Shaping a helical minibinder against a phosphohistidine phosphatase

How does a small helical protein grip a surface made largely of loops, where charged side chains lie among a few greasy ones? Burying the nonpolar groups can pay well, but any charge covered along the way needs a partner to replace the water it loses. That was the problem posed by this site on a phosphohistidine phosphatase from Gammaproteobacteria.

The target sequence, which may be one domain of the protein: MKMLTLVRHAKSSWKDPELSDFDRPLNKRGKRDLPLMAARLVDMNIQPDLILSSGARRAMATAELIAMEQDYSTDKIIEIPELYHARSETLINLLQSQSDHYRSILVVGHSPTLEMASFYLTQELIPKFPTSGVIQLALSITSWEEVAESCGTLERLDYPKLHP

The starting binder, 84 residues long: QELSKEEFEELKEEFKERAQEGFDGAIALLKSSGVPSFLIDIFKDLFEDLVDDFDEDLDDIEDFAKVLDKRSRELVEEFIKYSL

In silico complex, binder last:
Amino acid sequence: MKMLTLVRHAKSSWKDPELSDFDRPLNKRGKRDLPLMAARLVDMNIQPDLILSSGARRAMATAELIAMEQDYSTDKIIEIPELYHARSETLINLLQSQSDHYRSILVVGHSPTLEMASFYLTQELIPKFPTSGVIQLALSITSWEEVAESCGTLERLDYPKLHP
Amino acid sequence: QELSKEEFEELKEEFKERAQEGFDGAIALLKSSGVPSFLIDIFKDLFEDLVDDFDEDLDDIEDFAKVLDKRSRELVEEFIKYSL
Repeated sequence: MKMLTLVRHAKSSWKDPELSDFDRPLNKRGKRDLPLMAARLVDMNIQPDLILSSGARRAMATAELIAMEQDYSTDKIIEIPELYHARSETLINLLQSQSDHYRSILVVGHSPTLEMASFYLTQELIPKFPTSGVIQLALSITSWEEVAESCGTLERLDYPKLHP
Repeated sequence: QELSKEEFEELKEEFKERAQEGFDGAIALLKSSGVPSFLIDIFKDLFEDLVDDFDEDLDDIEDFAKVLDKRSRELVEEFIKYSL
């Protein structure tokens, strides 16, 4: 059995119109929400063997904080440029190429890529997947090359709740 | 900025309405092209979140108008590219 955790990057700033989308930093809410969700990942006993992230600034910042809470060396996070603005097929192909040494992979990425990949893997619809959201999947496979349609089940969907 | 608080909010609503009209047109095109409804629902959620985030993050009308126009158009283009 392999475990897959999909994390949508934390909320990012729209303040600076001169920044490219790729370079937008986390905003105040993202900086507040992300530590809470990273702590929830620890409580869920998600112990990733490999952290993959989109190269977007907001995704890398998200991955780095999650790594720190997991006592995972941030220099071992693998940046995957192709995950920025990717179709879900790109993520599926990436997973299929991973070493079987890895049992638990965590991916930080973007909507709709993550939701569509989750649906492909589980055939389960999720109602909402906001920033700093976490999808945890259990894949009924022994090798990553076996990643295919309907190979997994949705174990958990979690995300920040904000009070007014 | 010399706009009253009421004038500022009224202008923001006008810019949001214009962006919403563009988005609705894109959604109609995607539906007529056979895009699955669950993907359409994700796109609607993303657009709503974008507009709400701008409303909360941007307190200058010039920045609001510029960022909303640019980013909503980019988002619609990405939805079309992703789908077709």

All structures here were computed, and every effect on binding is a prediction, with no measurement behind it.

In the starting model, the binder's second helix ran from a nonpolar target patch (P112, M116, F119 and L125) to a target loop bearing K11, W14 and K15. Its third helix lay alongside, reaching target P17, W14, H85 and R87. Each step was compared with the parent, meaning the best design up to that point.

Step 1. With Y to I at position 82, near the end of the third helix, computed binding went up. The tyrosine had rested against target R87 and P112, with its backbone hydrogen bonded to R87. Isoleucine kept P112 and leaned on target H85, while the backbone bond to R87 passed to binder K81. A compact, branched side chain may have fitted better between those two rings, even though binder F38 lost touch with target M116. This design became the parent.

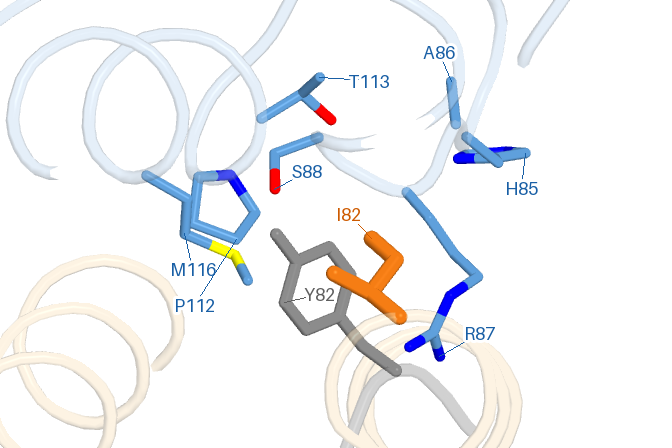
Y to I at position 82 near target H85, R87 and P112, with the old side chain in gray, the new one in orange and target residues in blue. The close-ups each come from a single predicted structure, whose polar contacts are dashed; the text counts only contacts that most of the models share.

Step 2. Three mutations came together, F to I at position 54, D to Y at position 57 and L to Q at position 84, and the predicted effect was strongly negative. In the parent, F54 had lain against target W14, while D57 hydrogen bonded to the W14 backbone and contacted W14 and K15. Binder L84 only grazed target R87. The variant could not be placed on the target with confidence, so there were no new contacts to read. Disturbing the grip on the W14 loop was a plausible cause, but no single mutation could be blamed.

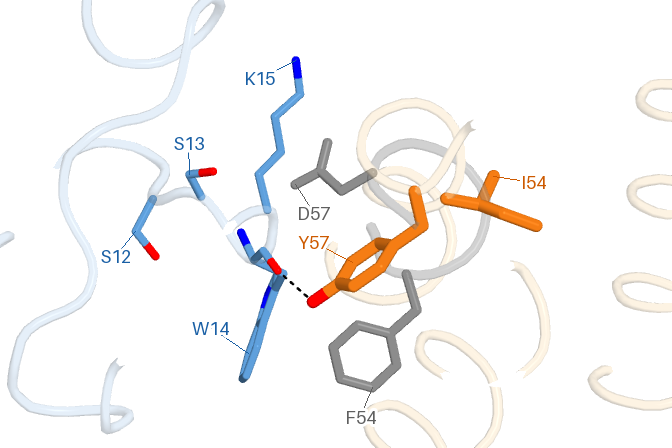
D to Y at position 57 and F to I at position 54, beside target S13, W14 and K15.

Step 3. Changing L to V at position 58, in the loop after the second helix, was expected to reduce affinity. Leucine had brushed target W14 and K15, and the shorter valine brushed only W14. Such light contacts hardly explained the result, although valine's branching close to the backbone might have suited the binder's loop less well. Leucine stayed.

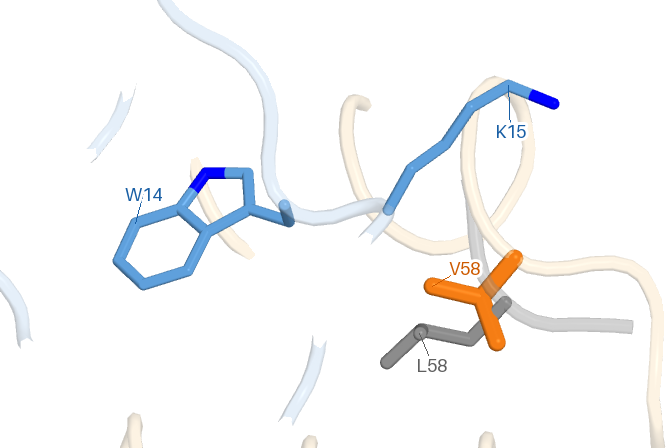
L to V at position 58, with target W14 and K15.

Step 4. The binder with F to W at position 38 was predicted to bind better. At this end of the second helix, phenylalanine had covered target F119 and L125. Tryptophan held both and also reached M116, so the larger ring probably covered more of the nonpolar patch. Elsewhere, binder D63 met target P17 and I82 met R87, while I42 slipped off P112. The tryptophan was carried forward.

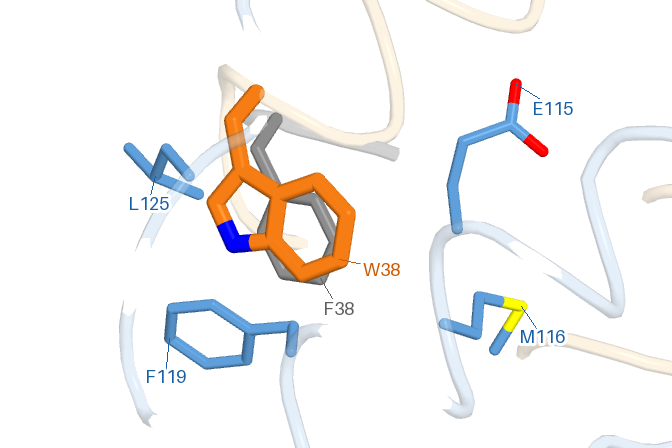
F to W at position 38, with target M116, F119 and L125.

Step 5. After S to D at position 83, at the end of the third helix, computed binding went down sharply. Serine had made only glancing contact with target R87. Aspartate formed a salt bridge with it, but also came close to the negatively charged target E89, and binder I82 lost its packing on R87 and P112. An exposed salt bridge often earns little, and here it apparently could not pay for the repulsion and lost packing. The parent was kept.

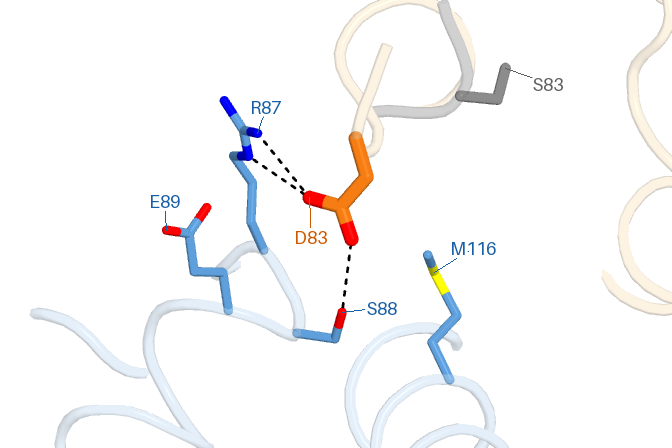
S to D at position 83 near target R87 and E89, with the old binder laid onto the new pose.

Step 6. The second helix received L to N at position 46, L to F at position 50 and F to A at position 54, with a positive predicted effect. Leucine 46 had simply rested on target S111, whereas asparagine hydrogen bonded to it. Phenylalanine 50 took over the leucine's contact with target W14, which the small A54 now scarcely reached. In effect, the aromatic ring facing W14 had moved one helical turn.

Binder I42 also regained target P112 and L58 settled on K15, while D53 shifted its packing from W14 to K11 and I82 left R87. Both the polar match and the relocated ring made chemical sense, but their contributions could not be separated. All three mutations entered the new parent.

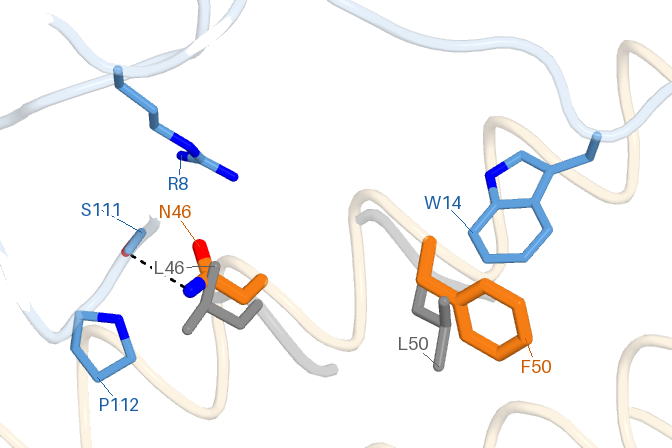
L to N at position 46 and L to F at position 50, with target S111 and W14.

Step 7. Combining E to K at position 9, D to E at position 57 and R to K at position 71 left computed binding about level. Position 9, on the first helix, had no lasting target contact either way. Glutamate 57 kept the hydrogen bond to the target W14 backbone and added bonds to S13, N27 and the K15 backbone. Binder R71 had paired with target D21 while sitting near the positive R24 and R58. Lysine gave up both the attraction and the repulsion, stayed on W14 and bonded to the target L19 backbone. Gains and losses may have cancelled, and nothing was retained.

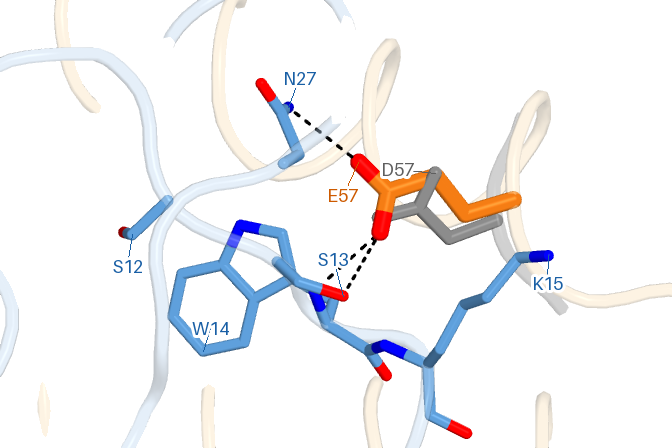
D to E at position 57, with target S13, W14, K15 and N27.

Step 8. On its own, D to E at position 57 had an essentially neutral predicted effect. The longer acid again reached target S13 and N27 and preserved the bond to the W14 backbone, but no longer lay against K15. Either carboxylate seemed able to serve this loop, and the extra hydrogen bonds perhaps only replaced bonds to water. Aspartate remained.

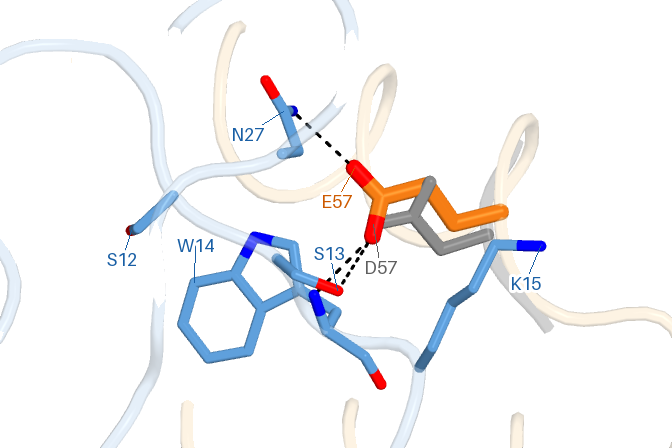
D to E at position 57 as a single mutation, near target S13, W14 and N27.

Step 9. The variant with S to V at position 83 was predicted to bind about as well as the parent. Where serine had skimmed target R87, valine packed against M116. However, binder I82 lost M116 while gaining A86, and L39 lost P112 while W38 gained E115. This looked like a reshuffling of contacts with no net benefit, and serine was kept.

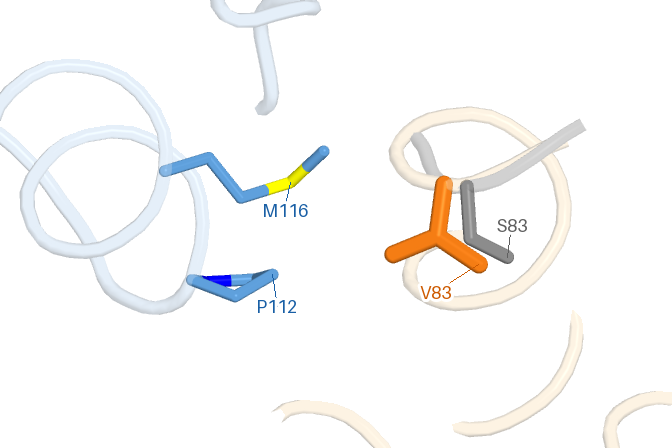
S to V at position 83, with target P112 and M116.

Step 10. Mutating F to V at position 50 sent computed binding down. Phenylalanine had packed against target W14, which valine could barely reach. Binder D53 picked up packing and a hydrogen bond with W14 at the expense of its packing on K11, and N46 bonded to target R8, but these did not compensate. The likely lesson was that, with alanine at 54, position 50 needed enough bulk to cover the tryptophan. F50 stayed.

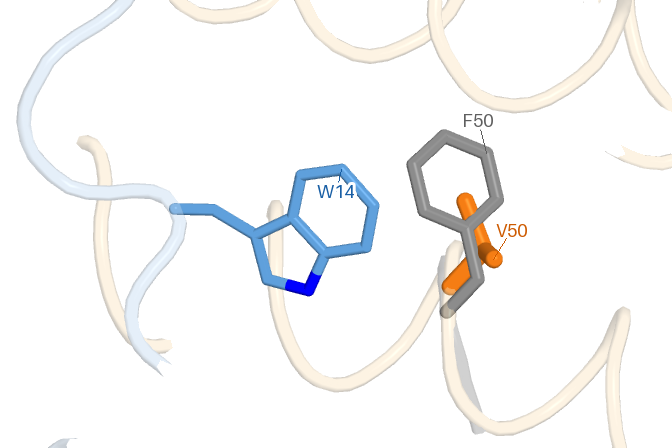
F to V at position 50, facing target W14.

Step 11. For E to N at position 78, in the third helix, no real change in affinity was expected. Glutamate had packed on and hydrogen bonded to target H85, but lay near the like-charged D21. Asparagine kept the packing and shed both the bond and the repulsion. Binder R71 also left its charged neighbors for the target L19 backbone, and K81 bonded to the H85 backbone. The trade appeared even, so the parent stood.

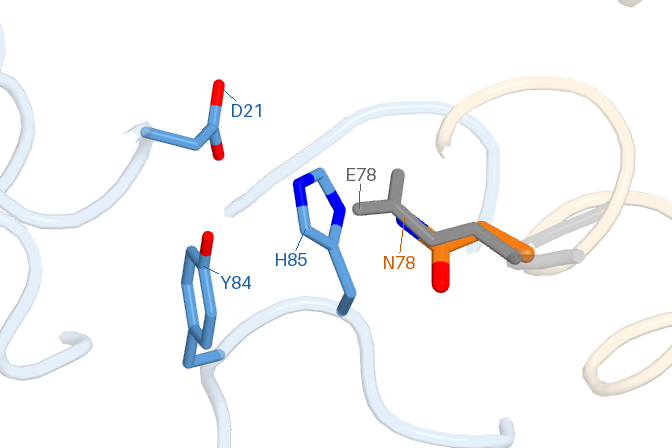
E to N at position 78, with target D21 and H85.

Step 12. A lone D to M at position 57 was predicted to bind far worse. Aspartate had hydrogen bonded to the target W14 backbone and nestled against W14 and K15, whereas the methionine variant yielded no reliable binding geometry. Methionine is a poor hydrogen bond partner, so the loop probably lost a polar anchor. That reading fitted the tolerance for glutamate and suggested that tyrosine here had contributed to the result of step 2. The mutation was dropped.

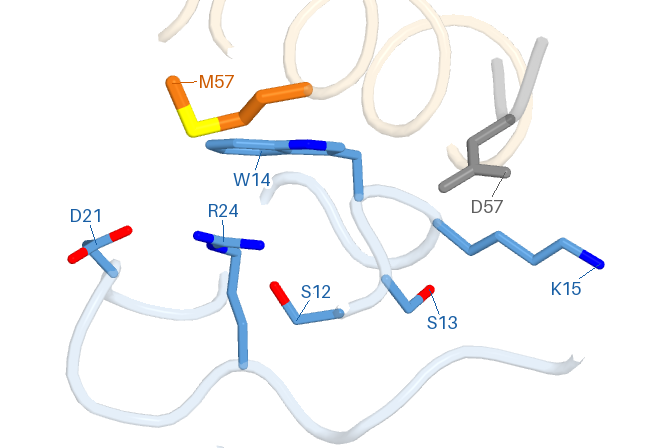
D to M at position 57 near target S13, W14 and K15, with the variant laid onto the earlier design's pose.

Step 13. Together, W to G at position 38, R to K at position 71 and I to F at position 82 were expected to reduce affinity. Glycine abandoned target M116 and F119 and only just touched L125. Lysine kept the arginine's contact with target W14 and its salt bridge to D21. Phenylalanine 82 left target H85 but spread across A86, R87, P112, T113 and M116. Losing the tryptophan was the likeliest cost, given step 4 and glycine's tendency to loosen helices, though it was not tested alone. The set was discarded.

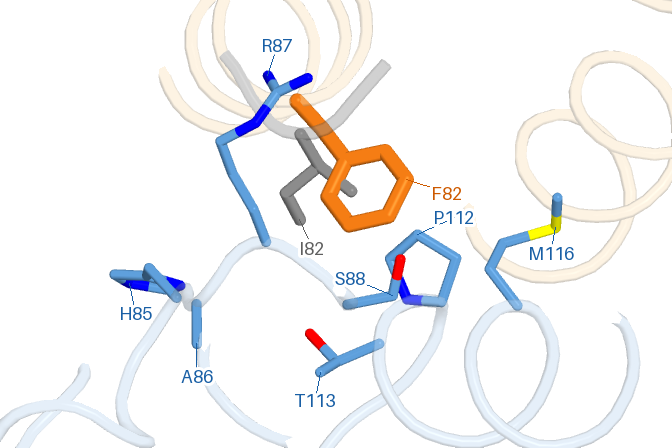
I to F at position 82, among target H85, A86, R87, P112, T113 and M116.

Step 14. The predicted effect of F to Y at position 50, E to K at position 56 and E to R at position 74 was negative. Tyrosine lay on target W14 as phenylalanine had. Lysine 56 lost the glutamate's salt bridge to target R29 and found no stable replacement. Position 74, previously just skirting target D21, now packed on it and hydrogen bonded to Y84. Reversing the charge opposite R29 was the obvious suspect, but a cost from the tyrosine hydroxyl or the new arginine could not be excluded. The parent was unchanged.

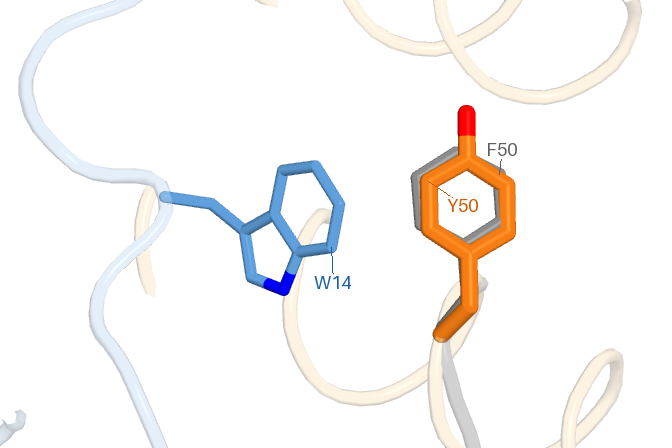
F to Y at position 50, beside target W14.

Step 15. With D to Y at position 53, R to V at position 71 and E to G at position 74, computed binding went down steeply. Tyrosine 53 still touched target K11 and hydrogen bonded to R29, but the aspartate's salt bridge to K11 was gone. Valine 71 retained target W14 and lost D21, and glycine 74 gave up a faint contact with D21. Binder V67 also came off W14, and I82 off H85. Lost charge pairs and a third helix weakened by valine and glycine may both have mattered. None of these was carried forward.

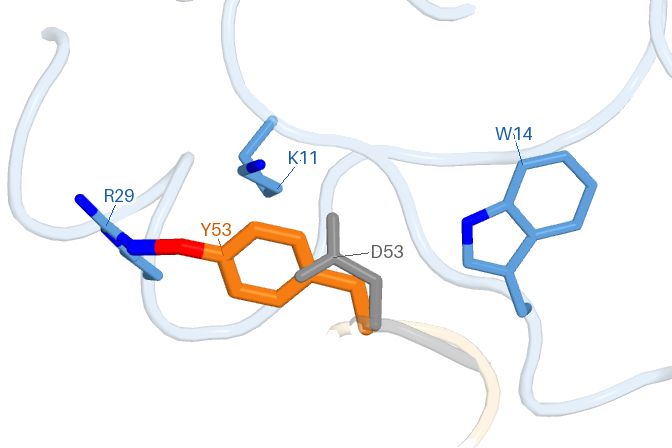
D to Y at position 53, with target K11, W14 and R29.

Step 16. Swapping L to E at position 11 made no appreciable difference to computed binding. Neither side chain on this first helix made persistent contact with the target, which probably explained the indifference. Leucine was left in place.

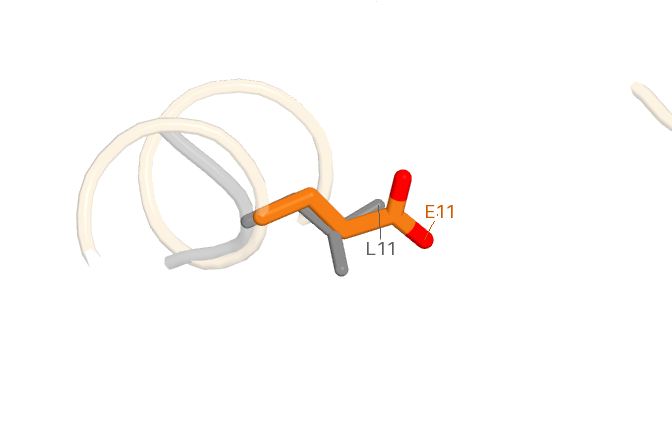
L to E at position 11, with no target residue close enough to be drawn.

Step 17. A design with L to A at position 39, I to V at position 42 and L to F at position 84 was predicted to bind worse. Leucine 39 had packed on target P112 and M116, while alanine merely grazed M116. Valine 42 kept the isoleucine's partners, target P112 and E115. Residue 84, previously just brushing target R87, now bonded to it through the backbone. Binder F43 gained M116, N46 bonded to R8, and I82 lost H85. Thinner packing over the nonpolar patch was a reasonable explanation, though the mutations were not separated. The parent was retained.

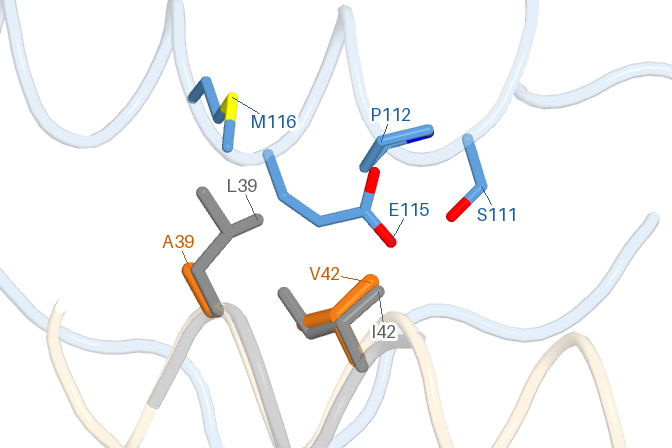
I to V at position 42 and L to A at position 39, with target P112, E115 and M116.

The best design overall was the one from step 6, carrying W38, N46, F50, A54 and I82. It was predicted to bind far better than the starting binder, and its interface was modelled with confidence.

Its sequence: QELSKEEFEELKEEFKERAQEGFDGAIALLKSSGVPSWLIDIFKDNFEDFVDDADEDLDDIEDFAKVLDKRSRELVEEFIKISL

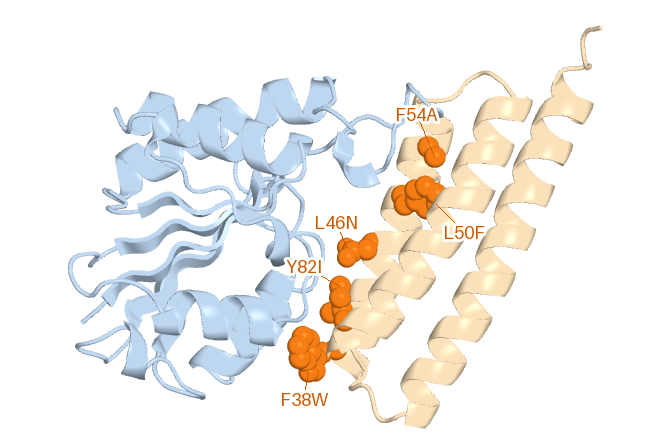
The whole final complex, with the target in pale blue, the binder in pale orange and side chains that differ from the start as orange spheres.

For this target, the predictions favored two well covered nonpolar regions with polar anchors around them. One was the patch from target P112 to L125, served by a large aromatic at binder position 38 and aliphatic side chains at 39, 42 and 82. The other was target W14, met by phenylalanine at 50 and flanked by binder L58, V67 and R71. Between them, binder N46 offered a hydrogen bond to target S111, although its own contribution was never isolated.

Among the polar positions, the clearest predicted preference was for an acid at 57, either aspartate or glutamate, facing the target W14 backbone. Acids at 53 and 56, opposite target K11 and R29, also looked worth keeping, on evidence from combined mutations only. The models argued against methionine at 57, valine at 50 or 58, aspartate at 83 near target E89, and probably shrinking 38 or 39. Added hydrogen bonds or salt bridges did not by themselves ensure better predicted binding.